The target is a bacterial response regulator transcription factor, possibly only one domain of it, and the binder is a 64-residue minibinder.

Target sequence: METVTERRVFSQQEWSELRRELSLPPRQADVVEQLLQGHSDKQIARELNMSVPTVRTHLCRLFARFGVEDRCELIVHVYSCFREKCHACGCPRVS

Starting binder sequence: SPALRRLAEQERYLREGEERIVPMRRRYGRSSGMPPAEVERQIRKIERAFERRIEQLRREAAAQ

Predicted complex (target, then binder):
């Protein structure tokens, strides 16, 4: 059985669904995806080919948009949003 | 009751997320050269955020 070290909070399909649901501008969605992988501001800047100040500006806008104080709260907020809206197994949806 | 079962499922989901995210953050923080104390401070913030969300769910369930 082949085992791969898991680095992602969400599968690619899960992230695709969440990205659509969050309705973020493309670059901010890219920043969130990097943040979920545990990357620092410098790593995000390198991966997305932008300056560190630009990354921090995107993060500040994300914090304001979601009413959170820092990156740790943003991570939990995004995780909570996905499972509350898109969780099929064990999640009752009664009309 | 269905409401209590719903609450238990939501709490389990959040605990599973915490159990997945916390070790990943600890590993990536340390491998990125972040000081160990800063890594642990960020971990505590994440843990508290999950706890606050669980407490909110419990309050909402109790208020119905």
């Amino acid at each position: 059985m082949e085992t791969v070290t898991e680095r992602r909070v969400f599968s690619q399909q899960e992230w695709s669904e969440l990205r659509r649901e969050l309705s973020l501008p493309p670059r901010q969605a890219d920043v969130v995806e990097q943040l979920l992988q545990g990357h620092s501001d410098k790593q995000i800047a390198r991966e997305l080919n932008m300056s560190v100040p630009t990354v921090r500006t995107h993060l500040c806008r994300l914090f304001a948009r979601f009413g959170v104080e820092d990156r740790c709260e943003l991570i939990v907020h995004v995780y909570s949003c996905f499972r509350e809206k898109c969780h099929a197994c064990g999640c009752p949806r009664v009309s | 009751s269905p409401a209590l079962r719903r609450l238990a499922e939501q709490e389990r989901y959040l605990r599973e997320g915490e159990e997945r995210i916390v070790p990943m953050r600890r590993r990536y923080g340390r491998s990125s050269g972040m000081p160990p104390a800063e890594v642990e401070r960020q971990i505590r913030k994440i843990e508290r955020a999950f706890e606050r969300r669980i407490e909110q769910l419990r309050r909402e369930a109790a208020a119905q």

Structures and changes in binding alike are computed, judged from how a structure prediction model rates the interface; nothing here was measured in a lab.

### R6Q + S32Y + Q42M + F50Y

This variant is expected to be a much weaker binder than the starting design, which remains the best design so far. Before the change, the binder's Phe50, in its second helix, packs against the target's Val76. Ser32, late in the first helix, lies near the target's Gln43 with little real contact, Gln42 does much the same beside Cys72, and Arg6 has no lasting partner. With all four changed, the model no longer settles on a reliable placement for the binder. One possible reason is that F50Y brings a polar hydroxyl to a nonpolar contact, but the four changes cannot be separated.

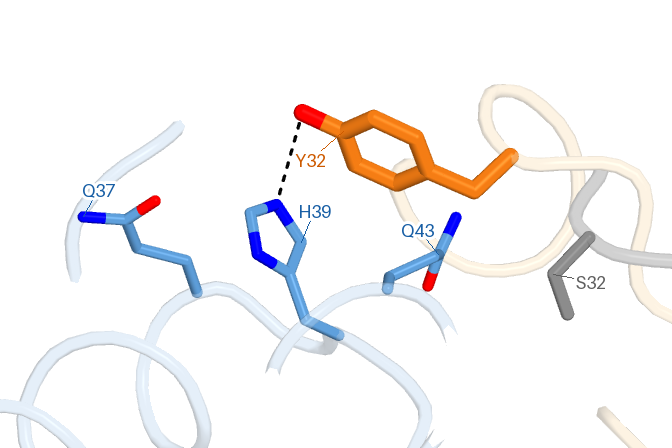
Close-up of S32Y near the target's Gln37, His39 and Gln43, with the old side chain in gray, the new one in orange and the target's residues in blue. In every panel, a dashed line is a polar contact in that particular model; the description keeps to bonds found in a majority of the models.

### E9F

Predicted affinity is essentially unchanged, so the starting design is kept. Position 9 lies early in the binder's first helix, and neither glutamate nor phenylalanine holds a steady contact with the target there. That probably explains the indifference. Small shifts occur elsewhere: the binder's Met24 gains packing on the target's Gln37 and Gly38, while Arg25 leaves Gly38 and comes close to Arg71, a like charge. Tyr28 also loses its packing on the target's Arg7.

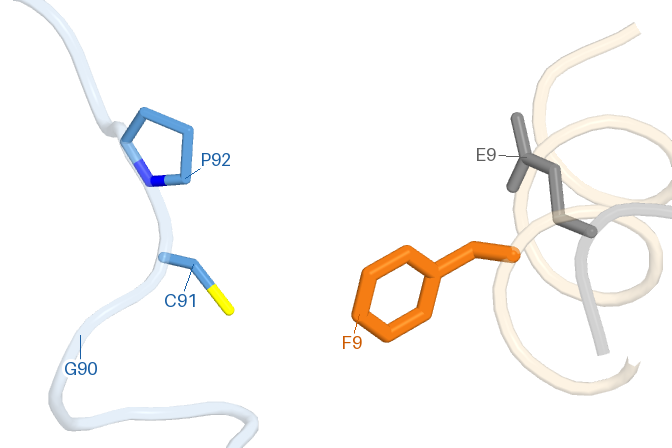
Close-up of E9F with the target's Gly90, Cys91 and Pro92.

### Y13T + L14N + R20H + I21L

The variant is predicted to bind far more weakly, and the starting design stays in place. All four positions lie along the binder's first helix. Tyr13 is the busiest: its backbone hydrogen-bonds to the target's Tyr79, its side chain hydrogen-bonds to the backbone of that same residue, and its ring packs on Tyr79 and Arg83. Ile21 packs on Val9, Leu14 sits beside Ser80, and Arg20 lies near Arg8 and Val9. None of this survives in a dependable pose. Threonine has no aromatic ring to replace tyrosine's, which may contribute, though the other three changes could matter too.

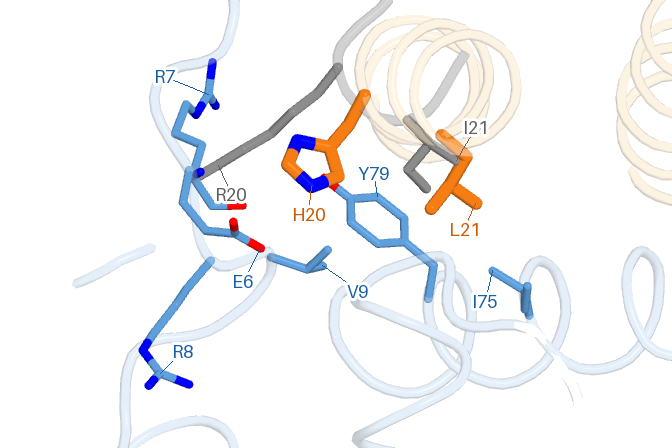
Close-up of R20H and I21L with the target's Glu6, Arg7, Arg8, Val9, Ile75 and Tyr79.

### Y13E

Changed alone, position 13 gives a poorer predicted binder, and the change is not carried forward. The tyrosine's packing on the target's Tyr79 and Arg83, and its hydrogen bonds with Tyr79, are no longer confidently modelled. Glutamate could in principle attract the positive Arg83, yet the prediction still falls. The likely reason is that a charged side chain cannot replace the tyrosine's aromatic packing.

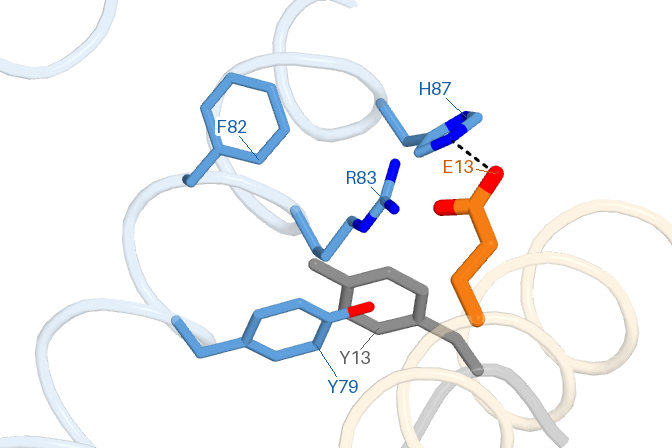
Close-up of Y13E with the target's Tyr79, Phe82, Arg83 and His87.

### E16D

Predicted affinity stays about level, and the starting design remains the reference. Glu16, in the first helix, only grazes the target's Tyr79, and aspartate does the same. The two side chains share a negative charge and differ by little in size, which probably accounts for the result. The one other difference is that the binder's Arg25 now lies close to the target's Arg71, a like charge.

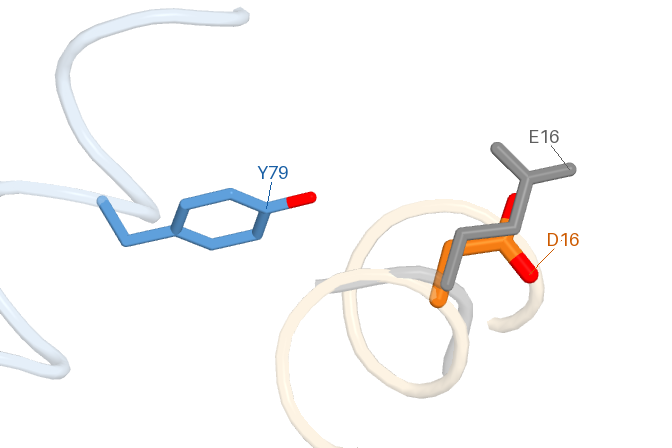
Close-up of E16D beside the target's Tyr79.

### A49K

This variant is a poorer predicted binder, so alanine is retained. Ala49 sits in the second helix, packed on the target's Glu73 and Val76. Lysine might be expected to pair with the negative Glu73, but the model finds no trustworthy arrangement for it. Perhaps a long, charged side chain suits the space beside nonpolar Val76 badly.

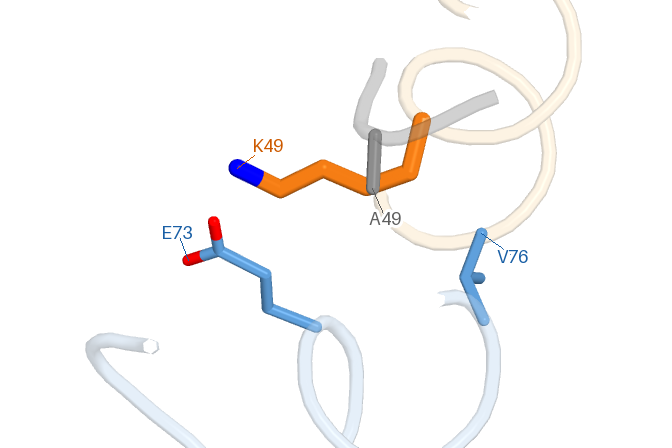
Close-up of A49K with the target's Glu73 and Val76.

### G17K

Predicted affinity drops sharply, and the starting design is kept. Gly17 lies in the first helix, where its backbone hydrogen-bonds to the target's Tyr79. With lysine there, the binder's placement becomes unreliable. Glycine has no side chain, so the probable problem is bulk: lysine needs room where the binder's backbone comes close to the target.

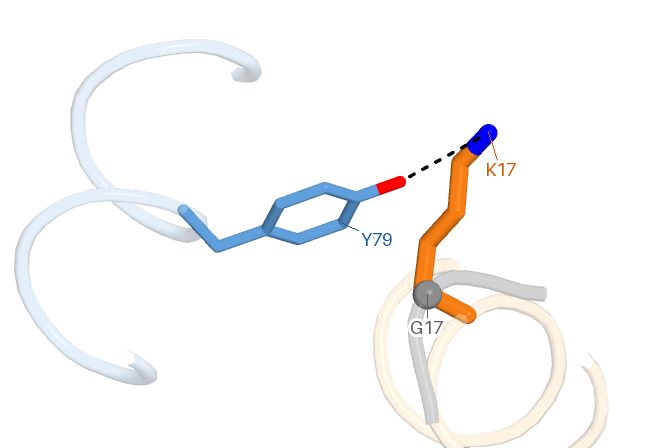
Close-up of G17K beside the target's Tyr79.

### F50W

The variant is expected to be a weaker binder, and phenylalanine stays. Phe50 packs on the target's Val76 from the second helix. Tryptophan is also aromatic and largely nonpolar, yet the model loses confidence in the complex. Its larger size is the likeliest difficulty.

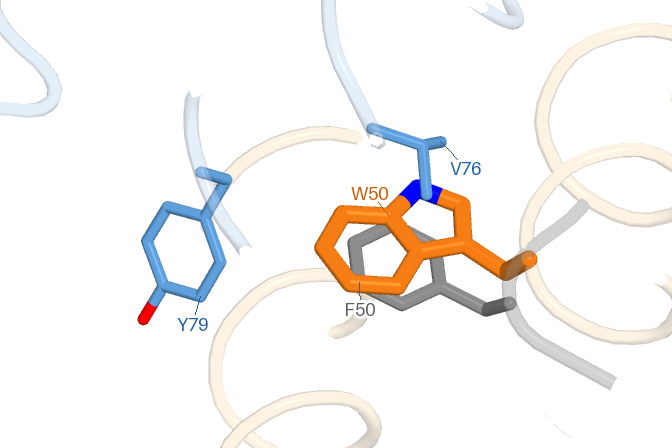
Close-up of F50W with the target's Val76 and Tyr79.

### R6K + Y13K + Q42H + F50P

Here the predicted binding is much weaker, and none of the four changes is kept. Tyr13 loses its modelled hydrogen bonds and packing at the target's Tyr79 and Arg83, and Phe50 its packing on Val76. Arg6 had no steady partner to lose, and Gln42 only a slight touch on Cys72. Lysine at 13 places a positive charge near the positive Arg83, a plausible source of trouble, but the shared blame cannot be divided.

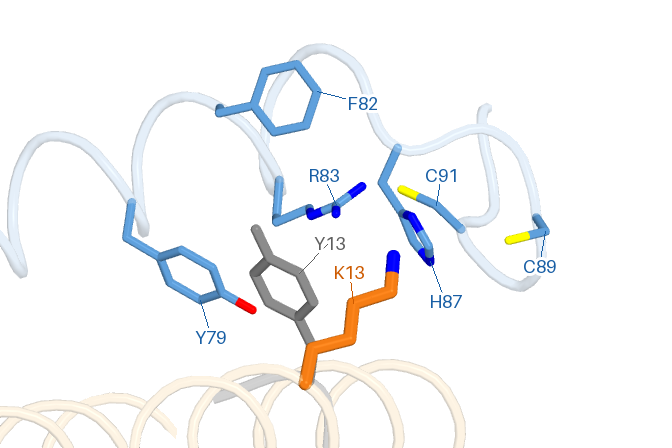
Close-up of Y13K, laid onto the earlier design's pose, with the target's Tyr79, Phe82, Arg83, His87, Cys89 and Cys91.

### E9Y + Y13F + R20L + Y28P

Predicted affinity is far lower, leaving the starting design as the best so far. Phenylalanine keeps the ring of Tyr13 but lacks its hydroxyl, so its side chain cannot make the hydrogen bond to the backbone of the target's Tyr79; this may be part of the loss. Elsewhere in the first helix, Tyr28 had packed on the target's Arg7, and Arg20 had lain close to Arg8 and Val9. Glu9 had no steady contact. No dependable pose remains from which to weigh the four changes separately.

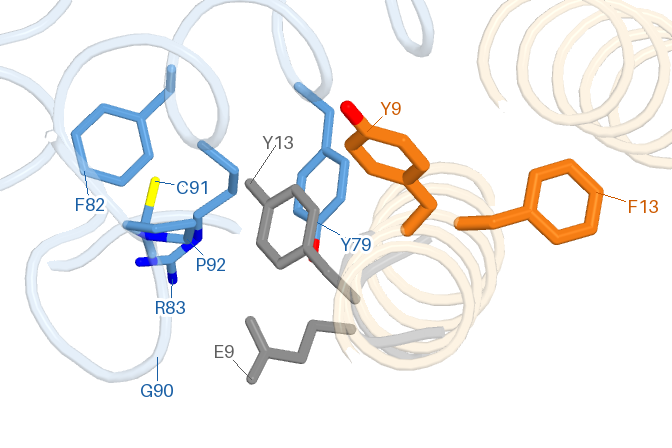
Close-up of Y13F and E9Y, laid onto the earlier design's pose, with the target's Tyr79, Phe82, Arg83, Gly90, Cys91 and Pro92.

### R27M

The variant is a poorer predicted binder and is set aside. Arg27, in the first helix, has only slight contact with the target's Glu6, so the contacts alone would not suggest much of an effect. Methionine removes a positive charge close to a negative residue, which may be enough to explain it.

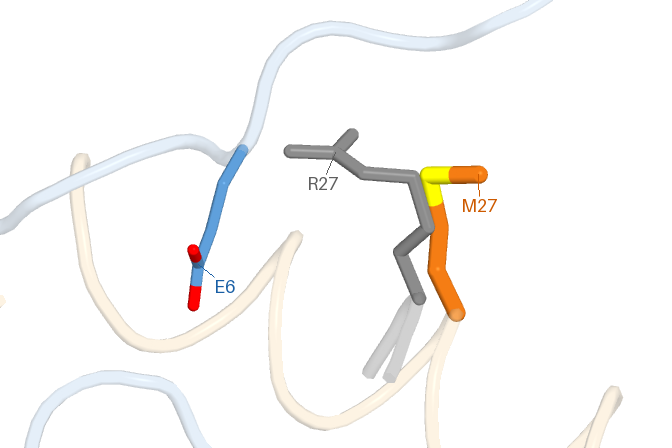
Close-up of R27M beside the target's Glu6.

### E9L + I21R + R25Y + I46T

This combination is predicted to bind much more weakly, and the starting design stands. Ile21 packs on the target's Val9, and Ile46, in the second helix, packs on Cys72. Arg25 packs on Gly38 while its side chain hydrogen-bonds to the backbone of Leu35. The model cannot place the changed binder with any assurance. I21R puts a charge where a nonpolar side chain had met nonpolar Val9, a possible factor among several.

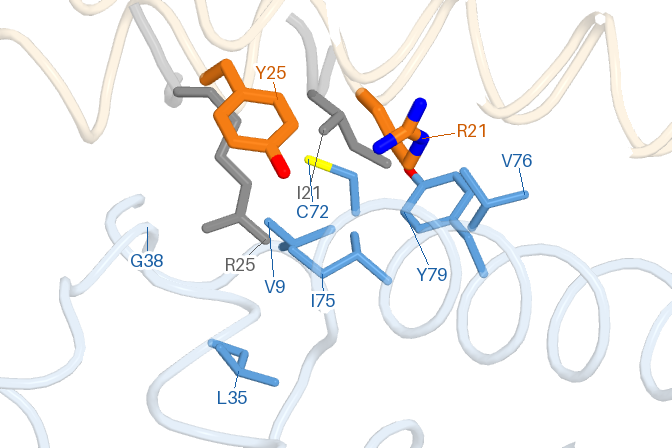
Close-up of R25Y and I21R with the target's Val9, Leu35, Gly38, Cys72, Ile75, Val76 and Tyr79.

### G17D + I21V + M24W + R53N

Predicted affinity falls by a large margin, and no change is adopted. Gly17 had offered its backbone to the target's Tyr79, Ile21 had packed on Val9, and Met24 on Arg7 and Val9. In the second helix, Arg53 had formed a salt bridge with Glu84. Asparagine is uncharged and cannot form that bridge, which could contribute, but the other three changes are equally open to suspicion.

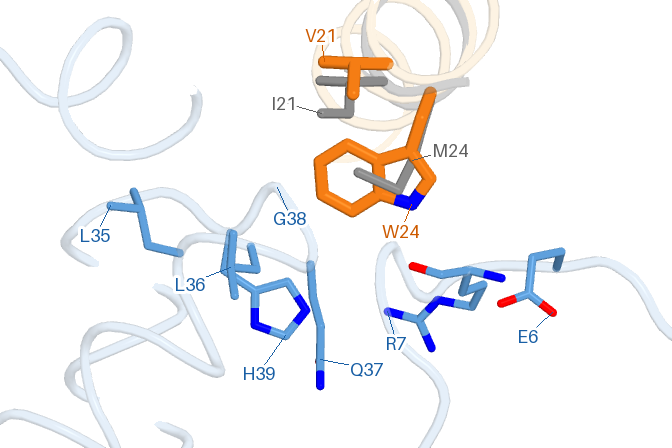
Close-up of M24W and I21V, laid onto the earlier design's pose, with the target's Glu6, Arg7, Leu35, Leu36, Gln37, Gly38 and His39.

### E9A + Q10S + L14Y + A49L

This variant is a far better predicted binder than the starting design, and it becomes the best design so far. Three changes lie in the first helix. Ser10 now hydrogen-bonds to the target's Arg83, where Gln10 had no steady contact; Tyr14 packs on Ser80 and Arg83, where Leu14 only brushed Ser80; Ala9, like Glu9, touches nothing steadily. In the second helix, Leu49 packs on Glu73 and Val76, as alanine did.

The whole pose shifts. The binder's Tyr13 gains packing on Phe82, and Met24 on Leu36 and Gln37, while Arg25 loses Gly38 and Tyr28 loses Arg7. Larger side chains at 14 and 49 may help fill the interface, but the gain belongs to the four changes together.

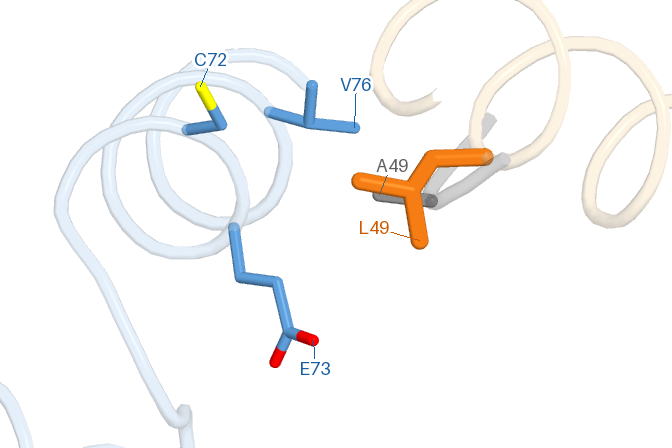
Close-up of A49L with the target's Cys72, Glu73 and Val76.

### R12H + R20F + I46V + L57V

Against the new best design so far, this variant is expected to be a much weaker binder, and it is not carried forward. Arg20 now hydrogen-bonds through its side chain to the backbones of the target's Arg8 and Val9 and packs on Val9. Phenylalanine cannot make those bonds and packs on Arg7 instead, a likely part of the loss. Val46 still packs on Cys72, position 12 has no steady contact either way, and position 57 loses a faint touch on Arg83. Tyr13's side-chain hydrogen bond to the backbone of Tyr79 also goes, as do Ile21's packing on Val9 and Arg25's on Arg71.

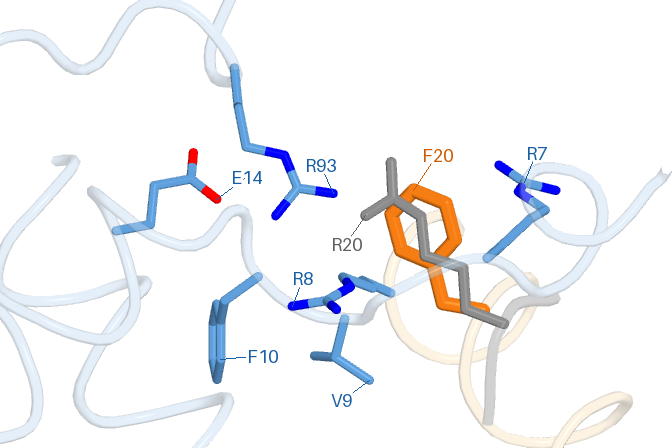
Close-up of R20F with the target's Arg7, Arg8, Val9, Phe10, Glu14 and Arg93.

### M24L

Predicted affinity increases, and this variant becomes the best design so far. Met24 packs on the target's Leu36, Gln37, Gly38 and Ile75, whereas Leu24 keeps only Gln37. The gain therefore does not come from more contacts at position 24 itself. Nearby, the binder's Arg25 moves off Arg71 and Ile75, packs on Gly38, and hydrogen-bonds through its side chain to the backbone of Leu35. Tyr14 gains a hydrogen bond to Ser80, and Tyr28 loses packing on Ser40. The smaller, still nonpolar leucine may simply let its neighbors settle better.

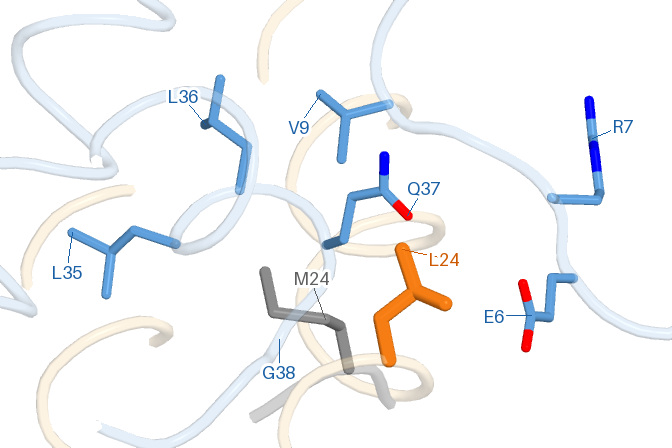
Close-up of M24L with the target's Glu6, Arg7, Val9, Leu35, Leu36, Gln37 and Gly38.

### S10L + Y28R + S32A + E51R

The variant is predicted to bind far more weakly, so the design with Leu24 is retained. Tyr28 had been well engaged, hydrogen-bonded to the target's Glu6, packed on Glu6, Gly38, His39 and Gln43, and joined by its backbone to Gln43. Ser10 had hydrogen-bonded to Arg83 and Ser32 had packed on Gln43, while Glu51 had no steady contact. Arginine might still attract Glu6, but it lacks tyrosine's aromatic ring, which may matter here. The separate contributions remain unknown.

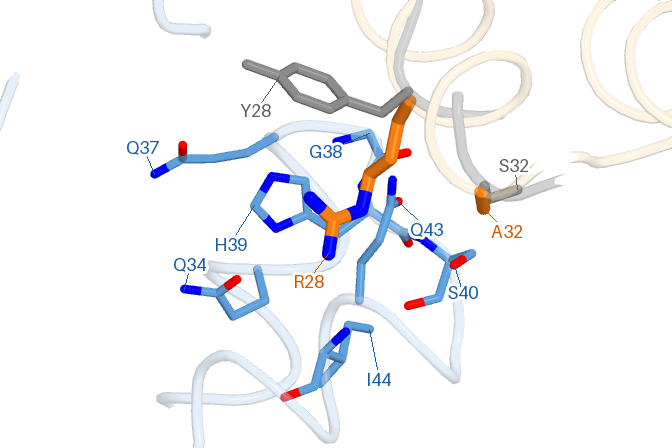
Close-up of Y28R and S32A, laid onto the earlier design's pose, with the target's Gln34, Gln37, Gly38, His39, Ser40, Gln43 and Ile44.

### S31N

This single change makes a much poorer predicted binder, and serine is kept. Ser31, near the end of the first helix, hydrogen-bonds to the target's Gln43; Asn31 hardly meets it. Asparagine is polar too, so its greater size is the likelier problem. Other contacts weaken as well: Tyr14 loses its hydrogen bond to Ser80, and Arg25 loses both its bond to the backbone of Leu35 and its packing on Gly38. A new hydrogen bond from Ser10 to His87 does not make up for this.

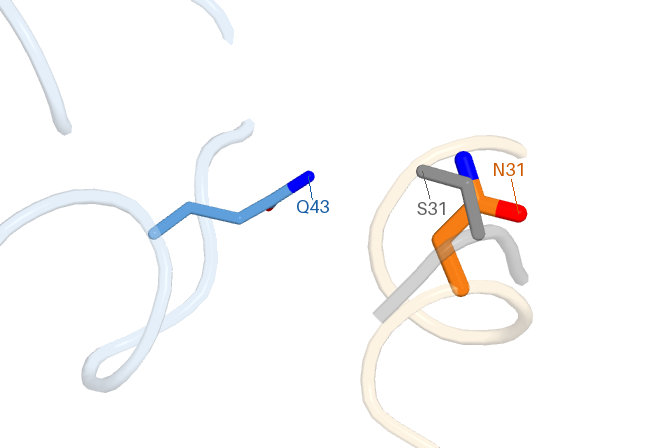
Close-up of S31N beside the target's Gln43.

### The best design overall

The best predicted binder carries E9A + Q10S + L14Y + A49L and M24L, and its predicted affinity is far higher than that of the starting design.

Final binder sequence: SPALRRLAASERYYREGEERIVPLRRRYGRSSGMPPAEVERQIRKIERLFERRIEQLRREAAAQ

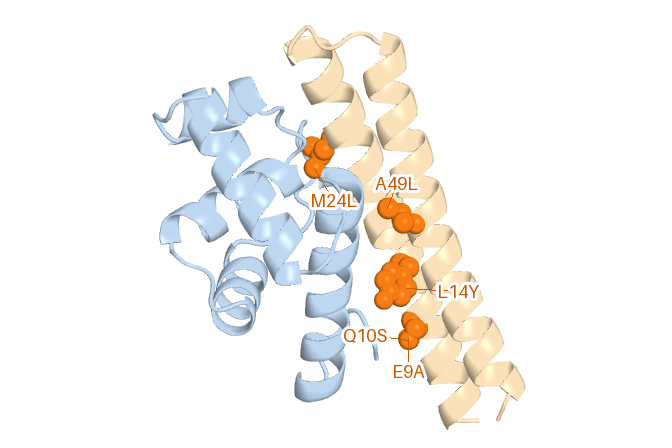
The whole final complex, with the target in pale blue, the binder in pale orange and the side chains that differ from the starting design as orange spheres.

### What this target wants from a binder

The predictions favor a first helix centered on the target's Tyr79 and Arg83. Position 13 wants tyrosine, with both ring and hydroxyl: glutamate alone lowers predicted affinity, and threonine, lysine and phenylalanine appear only in combinations that fail. Position 17 wants glycine, since lysine alone is strongly unfavorable and aspartate occurs in another poor combination. Serine at 10 and tyrosine at 14 add contacts to Arg83 and Ser80, but their benefit was never separated from that of their partners.

Farther along, leucine is favored over methionine at 24, and serine over asparagine at 31, beside Gln43. Arginine at 20, isoleucine at 21 and tyrosine at 28 make good modelled contacts, though their replacements were tried only in groups. Arginine at 27 is worth keeping despite its slight contact.

The second helix should present nonpolar side chains to Val76. Phenylalanine suits position 50 better than tryptophan, and position 49 disfavors lysine while accepting leucine, at least alongside the other changes. Lys45 pairs with Asp70 and Glu73 in the final model, although no change tests it.

What to avoid, on these predictions, is bulk at 17, charge at 13 or 49, and a larger side chain at 31 or 50. Positions 9 and 16 are more forgiving, as E9F and E16D leave predicted affinity about the same.